Side-chain replacements in a nanobody designed against a DUF6941 family protein

The target is a DUF6941 family protein from Bacillaceae, possibly a single domain of it: MPKVATFMYCERAEQDQNGKIQISNPLLAMIPLYVPGTFSFSVVFSVTGITIDQDNSIRILFKGPNESEAPLVDTGDALIPKGALDTPIDTRDVPIEFKGMMFNLDFRNINLKYEGIYTSIVYINGDLTGEFPIYVKAGEPQ

The starting binder is a nanobody, numbered sequentially along its chain: EVQLVESGGGVVQPGGSLRLSCVASRITSSMSFLAWYRQTPGNQRDWLATIIGISNIYYADSVKGRFTVSRDNAKNTVYLQMNSLRPEDTALYYCRDFISGYWGQGTLVTVSS

Structure prediction before any mutation:
């Protein structure tokens, strides 16, 4: 069964010169200068339990606190084709439930209309696989 | 409004190469989750390749080994390097940003002698 094993909000995720992901400033909450206003952030997460002998799909949403409004981000289903786990790490001796993929996504200049709880949602193969809330609160004037 | 622009299309002989660009003209596009498609008249768009974040790049079997996706963060640009082009690669080529859901307008590639 596919599973989101880790999930982190951060200010930025970048690849260093050795090909490794570097996470800058993990976030417990988003503190934009103003609400409503724009905010940029990244998410880093891993998915385990994906089988390589079939096609898989991934869909990612980012929803605001107002359930009546559309998600701020909805990728729709994206294809991860059969054989896609050509991971740079040799995991042949690793049990299948610990084999996986690492994803990082950048969300640039997202318009946050409200303070409150926003939620990232991950679907794998059409199944809800994880929900990851974060609180948004405008920063105080300095 | 559409913030993606494809370029680099043109006419090339079989066996030739082209490099397509998909550029976010404003920093409202993440470019972190992007795919390339192509379309011939009367047919559905065919998926070619996807890049998700820094290291997850996937290819359709029909182009694997011939096409390569890369990204230049300084230019906020994703490239599609197309080698060993065949007449059946003739199509209108599109990029799509999955974060925004927007498509570019397309760039035409013609492979003919």
């Amino acid at each position: 069964m596919p599973k989101v094993a880790t999930f982190m909000y951060c200010e930025r995720a970048e690849q260093d010169q050795n090909g490794k992901i570097q996470i800058s400033n993990p976030l417990l909450a988003m503190i934009p200068l103003y609400v409503p206003g724009t905010f940029s952030f990244s998410v880093v997460f891993s998915v385990t339990g994906i089988t390589i002998d079939q096609d898989n799909s991934i869909r990612i949403l980012f929803k605001g606190p107002n359930e009546s409004e559309a998600p701020l981000v909805d990728t729709g289903d994206a294809l991860i084709p059969k054989g896609a786990l050509d991971t740079p790490i040799d995991t042949r001796d690793v049990p299948i439930e610990f084999k996986g993929m690492m994803f990082n996504l950048d969300f640039r200049n997202i318009n946050l209309k409200y303070e409150g709880i926003y939620t990232s949602i991950v679907y794998i193969n059409g199944d809800l696989t994880g929900e990851f809330p974060i609180y948004v609160k405008a920063g105080e004037p300095q | 409004e559409v913030q993606l622009v494809e370029s680099g299309g043109g006419v090339v002989q079989p066996g030739g190469s082209l490099r397509l660009s998909c550029v976010a003209s404003r920093i409202t596009s993440s470019m972190s989750f992007l795919a390339w498609y192509r379309q011939t008249p009367g047919n559905q768009r065919d998926w070619l390749a996807t890049i998700i974040g820094i290291s997850n790049i996937y290819y359709a079997d029909s182009v694997k080994g011939r096409f390569t996706v890369s990204r230049d963060n300084a230019k906020n640009t994703v490239y599609l390097q197309m080698n060993s082009l065949r007449p059946e690669d003739t199509a209108l080529y599109y990029c799509r940003d999955f974060i925004s859901g927007y498509w570019g307008q397309g760039t035409l590639v013609t492979v003919s002698s």

Nothing here is measured, and every structure and every effect on binding is a model's prediction.

The I27M+S30T+Y58H+I99L variant is predicted to have much lower affinity than the starting design. In the binder's CDR2, Y58 lies against target I80, P81, A84 and M101, whereas the smaller, more polar H58 reaches only P81 and A84. In CDR3, L99 keeps target F107 but loses V73, and in CDR1, T30 gives up the hydrogen bond that S30 makes to the target D106 backbone. Position 27 stays peripheral. Reduced nonpolar contact plausibly outweighs a new backbone bond between binder T28 and target R108, although no single replacement can be blamed.

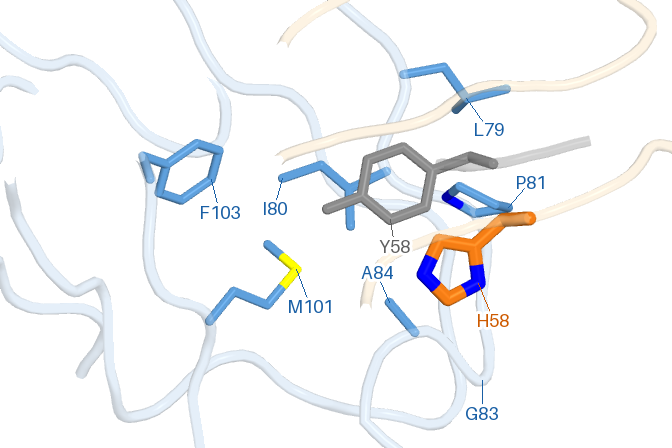
Y58H is shown near target I80, P81, A84 and M101, with the old side chain gray, the new one orange and target residues blue. The close-ups each come from a single predicted structure, whose polar contacts are dashed; the text counts only contacts that most of the models share.

With I27H+S29D+Y59K+R96Y, predicted affinity stays about where it was, and the starting design remains the running best. All four binder positions are marginal: I27 and S29 graze target R108, Y59 grazes P81, and R96 grazes T75. H27 has no steady contact, and the others remain glancing. D29 forms no salt bridge with R108 despite its complementary charge.

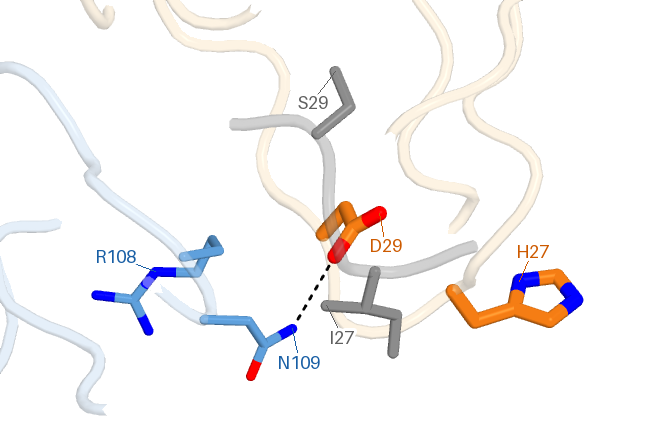
S29D and I27H are shown near target R108 and N109, with the old binder laid onto the new pose.

For the I99D variant, computed affinity relative to the running best falls sharply. Binder I99 rests against target V73 and F107, and with aspartate in its place the complex cannot be modelled with confidence. A carboxylate is costly to strip of water and gains little from nonpolar neighbors, so this CDR3 position probably needs a hydrophobic side chain.

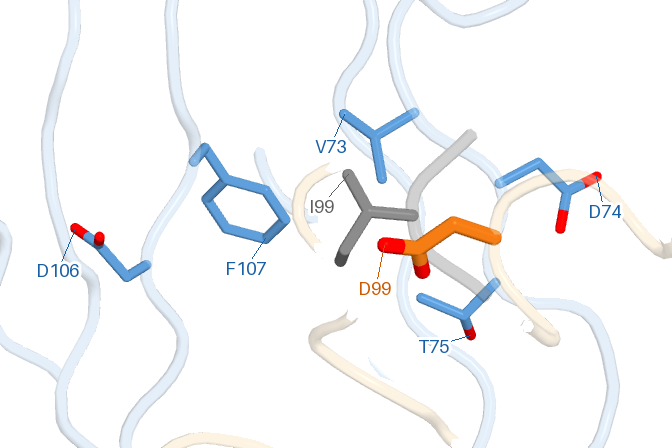
I99D is shown near target V73, T75 and F107.

Predicted binding after I54N is about the same. Binder I54, in CDR2, contacts target E14, Q15 and N104, and its backbone hydrogen-bonds to N104. Asparagine keeps the backbone bond but packs only against Q15. Elsewhere, binder R71 gains a salt bridge with target D106, and S30 settles against D106 and R108. These gains may offset the lost packing, and the replacement is not carried forward.

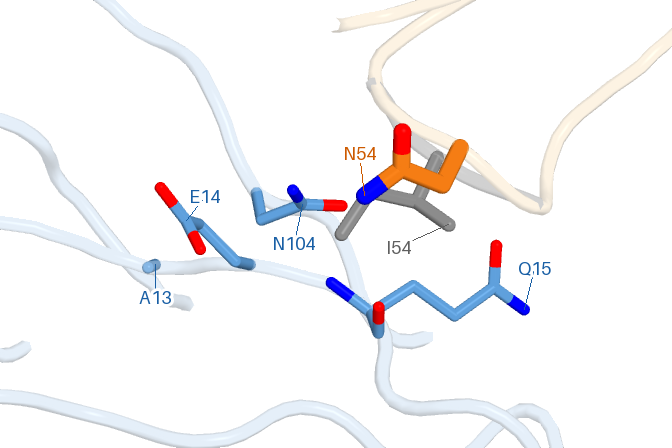
I54N is shown near target E14, Q15 and N104.

In complex with the target, the T28I+S30N+I54L+N56Q variant is modelled as roughly affinity-neutral. Binder L54 extends to target I21 but lacks the backbone bond to N104. Q56 preserves the hydrogen bond that N56 makes to the target M102 backbone and picks up M101, which binder Y58 releases. N30 still bonds to target D106, and I28 remains peripheral. Contacts appear to be exchanged with little net gain, and the running best is unchanged.

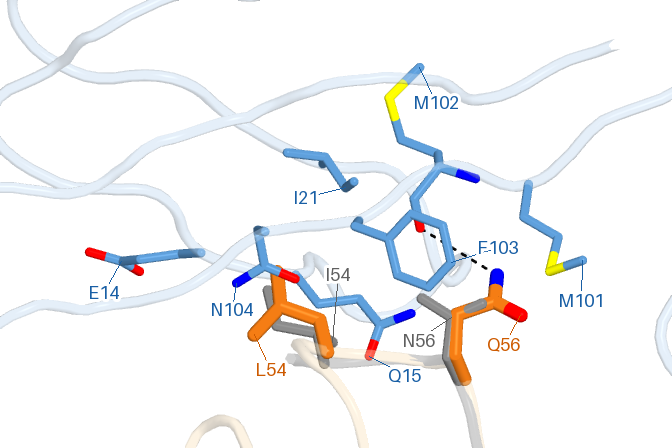
I54L and N56Q are shown near target Q15, I21, M101, M102 and F103.

With I27F+F33Y+I52V+I54Q, the expected affinity of the binder drops steeply, and no reliable pose emerges. In the running best, binder F33 of CDR1 sits among target I60, T75, A78 and L105, and I52 of CDR2 leans on F103. Tyrosine could force a hydroxyl into the first, largely nonpolar site, while valine could leave a gap at the second. Both explanations are tentative, since positions 27 and 54 change as well.

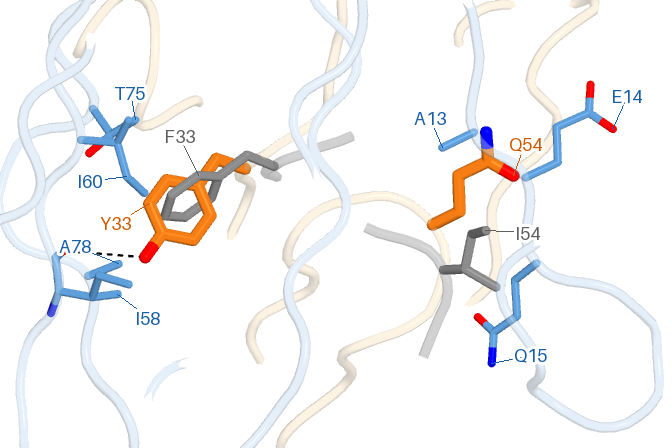
F33Y and I54Q are shown near target E14, Q15, I60, T75 and A78.

For the N56Q variant, predicted affinity stays about level with the running best. Glutamine, like asparagine, hydrogen-bonds to the target M102 backbone and contacts F103, so the site seems to accept an amide of either length. Binder S30 gains packing against target D106 and R108, while Y58 loses M101. N56 is retained.

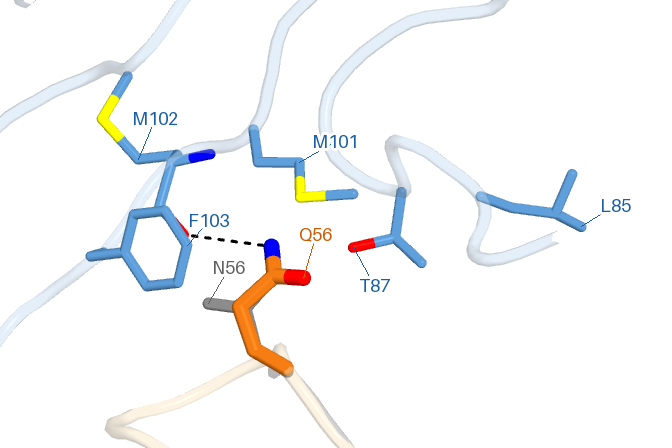
N56Q is shown near target M101, M102 and F103.

Binding after S32V+G53V+Y58S+F98W is predicted to be much weaker, and the pose is too uncertain to assign new contacts. Valine cannot supply the hydroxyl of binder S32, a residue that bonds to the target D106 backbone, and it adds bulk at G53, next to target N104. Serine removes the ring that covers target I80, P81, A84 and M101, and tryptophan enlarges the side chain facing T75 and A78. Any of these could contribute.

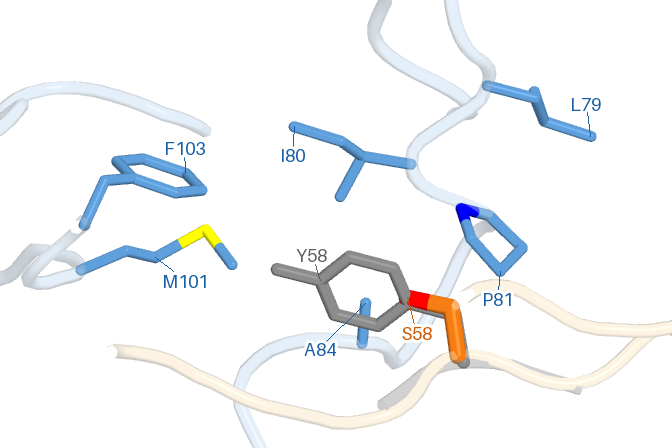
Y58S is shown near target I80, P81, A84 and M101, with the variant laid onto the earlier design's pose.

The S29A+F33L+N56Q+F98P variant is computed to be strongly affinity-reducing, and it too yields no dependable pose. N56Q is tolerated alone and binder position 29 is peripheral, which directs suspicion to F33L and F98P. Together they remove both rings that lie on target T75 and A78, and proline also constrains the CDR3 backbone. Their separate effects are unresolved.

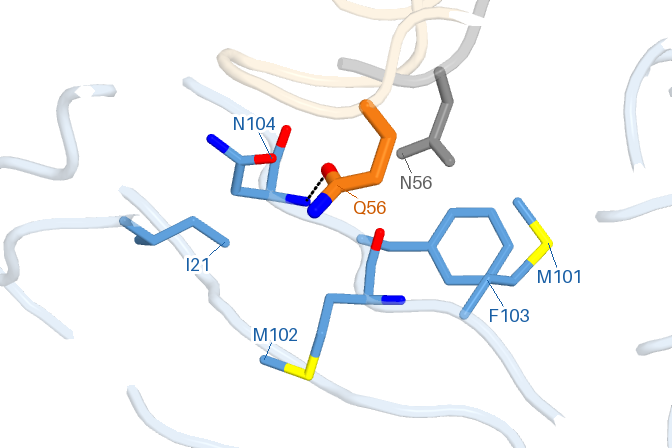
N56Q is shown near target M101, M102 and F103.

With N56A, predicted affinity falls. Binder A56 still touches target F103, but a methyl group cannot make the hydrogen bond to the M102 backbone. Since glutamine keeps both that bond and the predicted affinity, the polar contact is the likely contribution of this position. The starting design is still the running best.

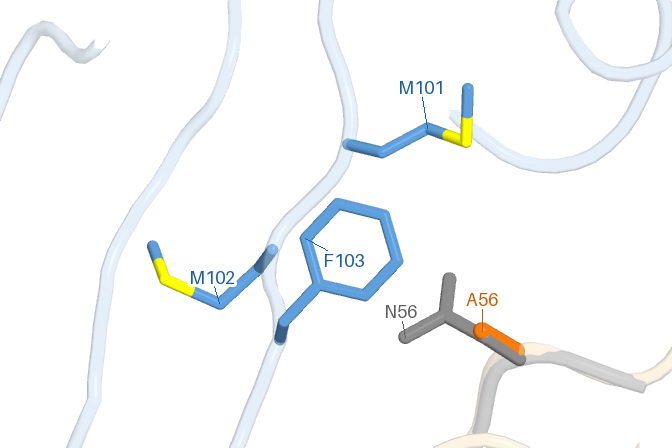
N56A is shown near target M101, M102 and F103.

For the I54F variant, modelled affinity relative to the running best rises. Binder F54 retains the contacts with target E14, Q15 and N104, including the backbone bond, and also reaches A13 and I21. The broad ring probably covers more of these target strands without displacing CDR2. Asparagine covers less, and leucine reaches I21 but without the backbone bond. This variant becomes the running best.

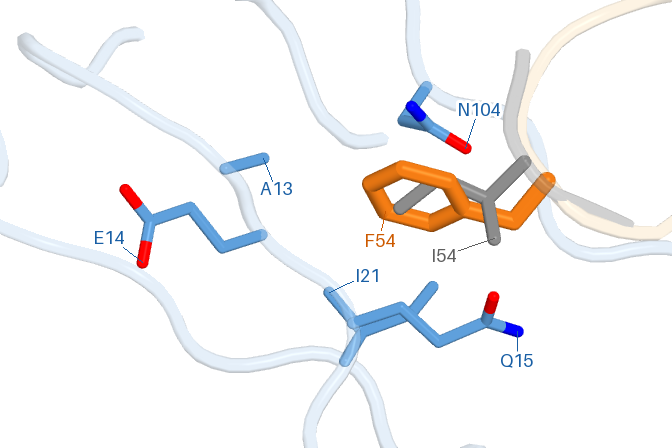
I54F is shown near target A13, E14, Q15, I21 and N104.

Binding after G53Y is expected to be far weaker than in the new running best. Binder G53 only brushes target N104, while tyrosine presses against it. The neighboring F54 then loses both its backbone bond to N104 and its contact with I21, and binder N56 leaves target F103. Glycine probably provides the space or backbone flexibility that lets CDR2 lie close to the target.

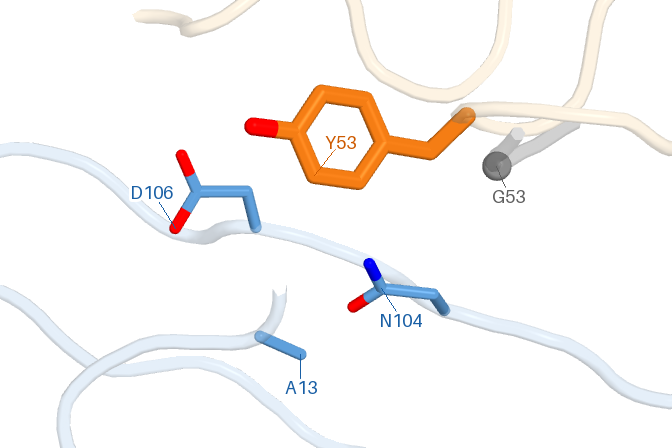
G53Y is shown near target A13, N104 and D106.

The G53P+F54H+Y58W+F98L variant is predicted to reduce affinity greatly. Binder P53 makes only glancing contact, and H54 shifts its backbone bond from target N104 to Q15, packing against I21 and M102. Binder N56 loses its hold on M102 and F103, and L98 merely skims the T75 and A78 surface that F98 covers. W58 adds target L79 and F103 to the contacts of Y58, yet this does not rescue the variant. A displaced CDR2 is a plausible cause, though the replacements cannot be separated.

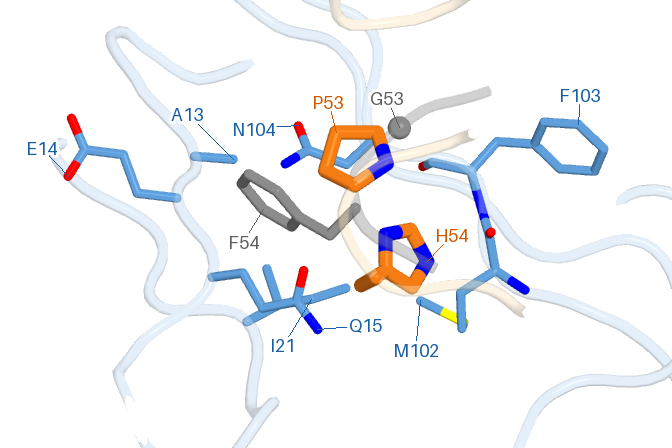
F54H and G53P are shown near target Q15, I21, M102 and N104.

With S30T, computed affinity is essentially unchanged. In the running best, binder S30 lies against target D106, and threonine keeps that contact while adding a hydrogen bond to it. The bond may do little more than replace one with water. S30 is kept, and the result suggests that S30T is not the main liability in I27M+S30T+Y58H+I99L.

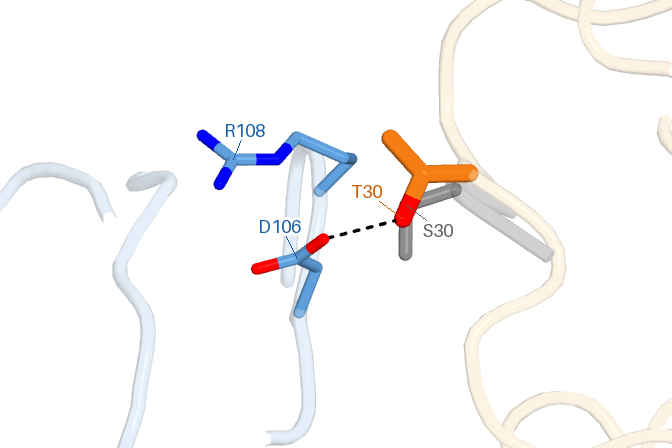
S30T is shown near target D106 and R108.

For the S100T variant, predicted affinity remains close to that of the running best. Neither serine nor threonine at this CDR3 position of the binder makes lasting contact with the target, so the extra methyl group presumably has nothing to act on. The replacement is not adopted.

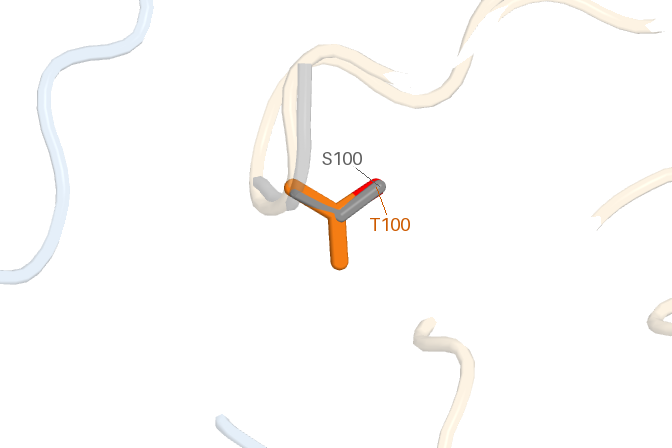
S100T is shown with no target residue close enough to be drawn.

Modelled binding after S29A+F33E+S55Y+F98D is weaker. Binder E33 and D98 each contact only target T75, giving up the packing of the former rings against I60, A78 and L105. Acidic side chains are a poor match for that nonpolar surface. A29 stays peripheral, but Y55, unlike serine, bonds to the backbone of target G19 and I21 and packs against I21 and M102, while binder G53 gains a backbone bond to N104. These additions may soften the loss, but the I54F design remains the running best.

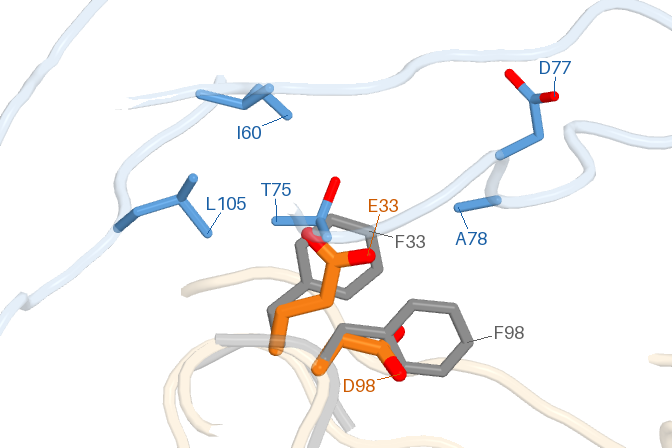
F33E and F98D are shown near target I60, T75, A78 and L105.

The M31L+Y58F+F98Y+G101N variant is predicted to be affinity-enhancing and becomes the running best. Binder F58 contacts target I80, P81, A84 and M101 just as tyrosine does, suggesting that the hydroxyl is dispensable. Y98 preserves the packing on T75 and A78, and position 31 stays out of steady contact. The evident addition is N101, which hydrogen-bonds to the target D74 backbone where glycine has no stable contact. That bond may explain the gain, but no variant isolates it.

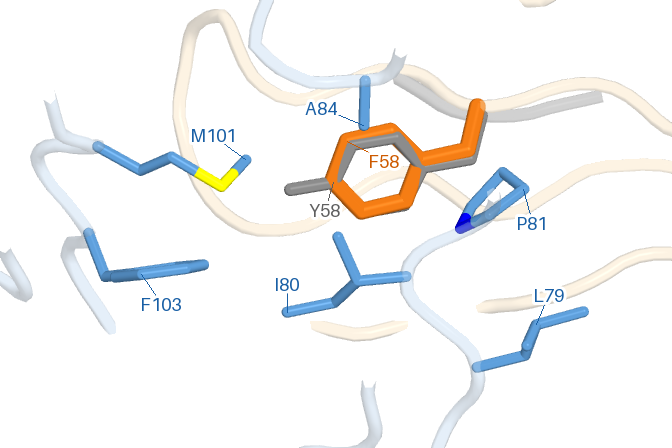
Y58F is shown near target I80, P81, A84 and M101.

The best design overall therefore carries M31L+I54F+Y58F+F98Y+G101N. Its interface is modelled with confidence, and its predicted binding is much stronger than that of the starting design.

Its sequence is: EVQLVESGGGVVQPGGSLRLSCVASRITSSLSFLAWYRQTPGNQRDWLATIIGFSNIFYADSVKGRFTVSRDNAKNTVYLQMNSLRPEDTALYYCRDYISNYWGQGTLVTVSS

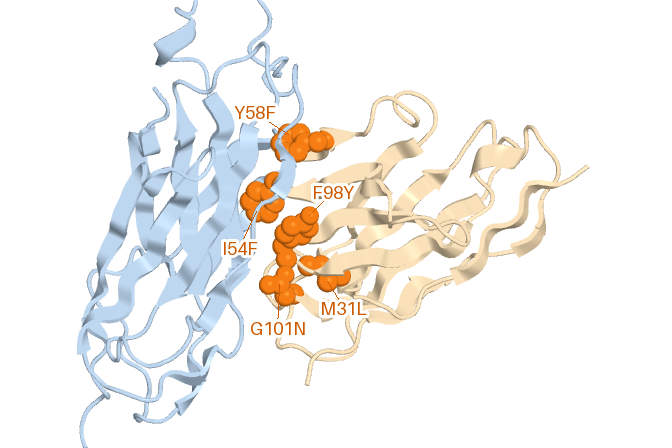
The whole final complex is shown with the target pale blue, the binder pale orange and the side chains that differ from the start as orange spheres.

For this target, the predictions favor hydrophobic side chains laid across its strands and polar groups directed at its backbone. The clearest preferences, each supported by a single replacement, are at four binder positions: phenylalanine at 54 against target A13, E14, Q15, I21 and N104; a nonpolar residue such as isoleucine at 99 against V73 and F107; an amide at 56 bonding to the M102 backbone; and glycine at 53 beside N104.

Combined variants give less direct support for phenylalanine at binder position 33, phenylalanine or tyrosine at 58 and 98, and asparagine at 101 facing target D74. Binder S32, W47 and I52 keep their contacts with target D106, P81 and F103, respectively, in the best design, although none is tested alone. Positions 27 to 30 and 100 appear tolerant but show no gain. The predictions disfavor acidic residues on the nonpolar patches, bulk at position 53, loss of the hydrogen bond at 56, and added contacts that come at the cost of the close fit of CDR2.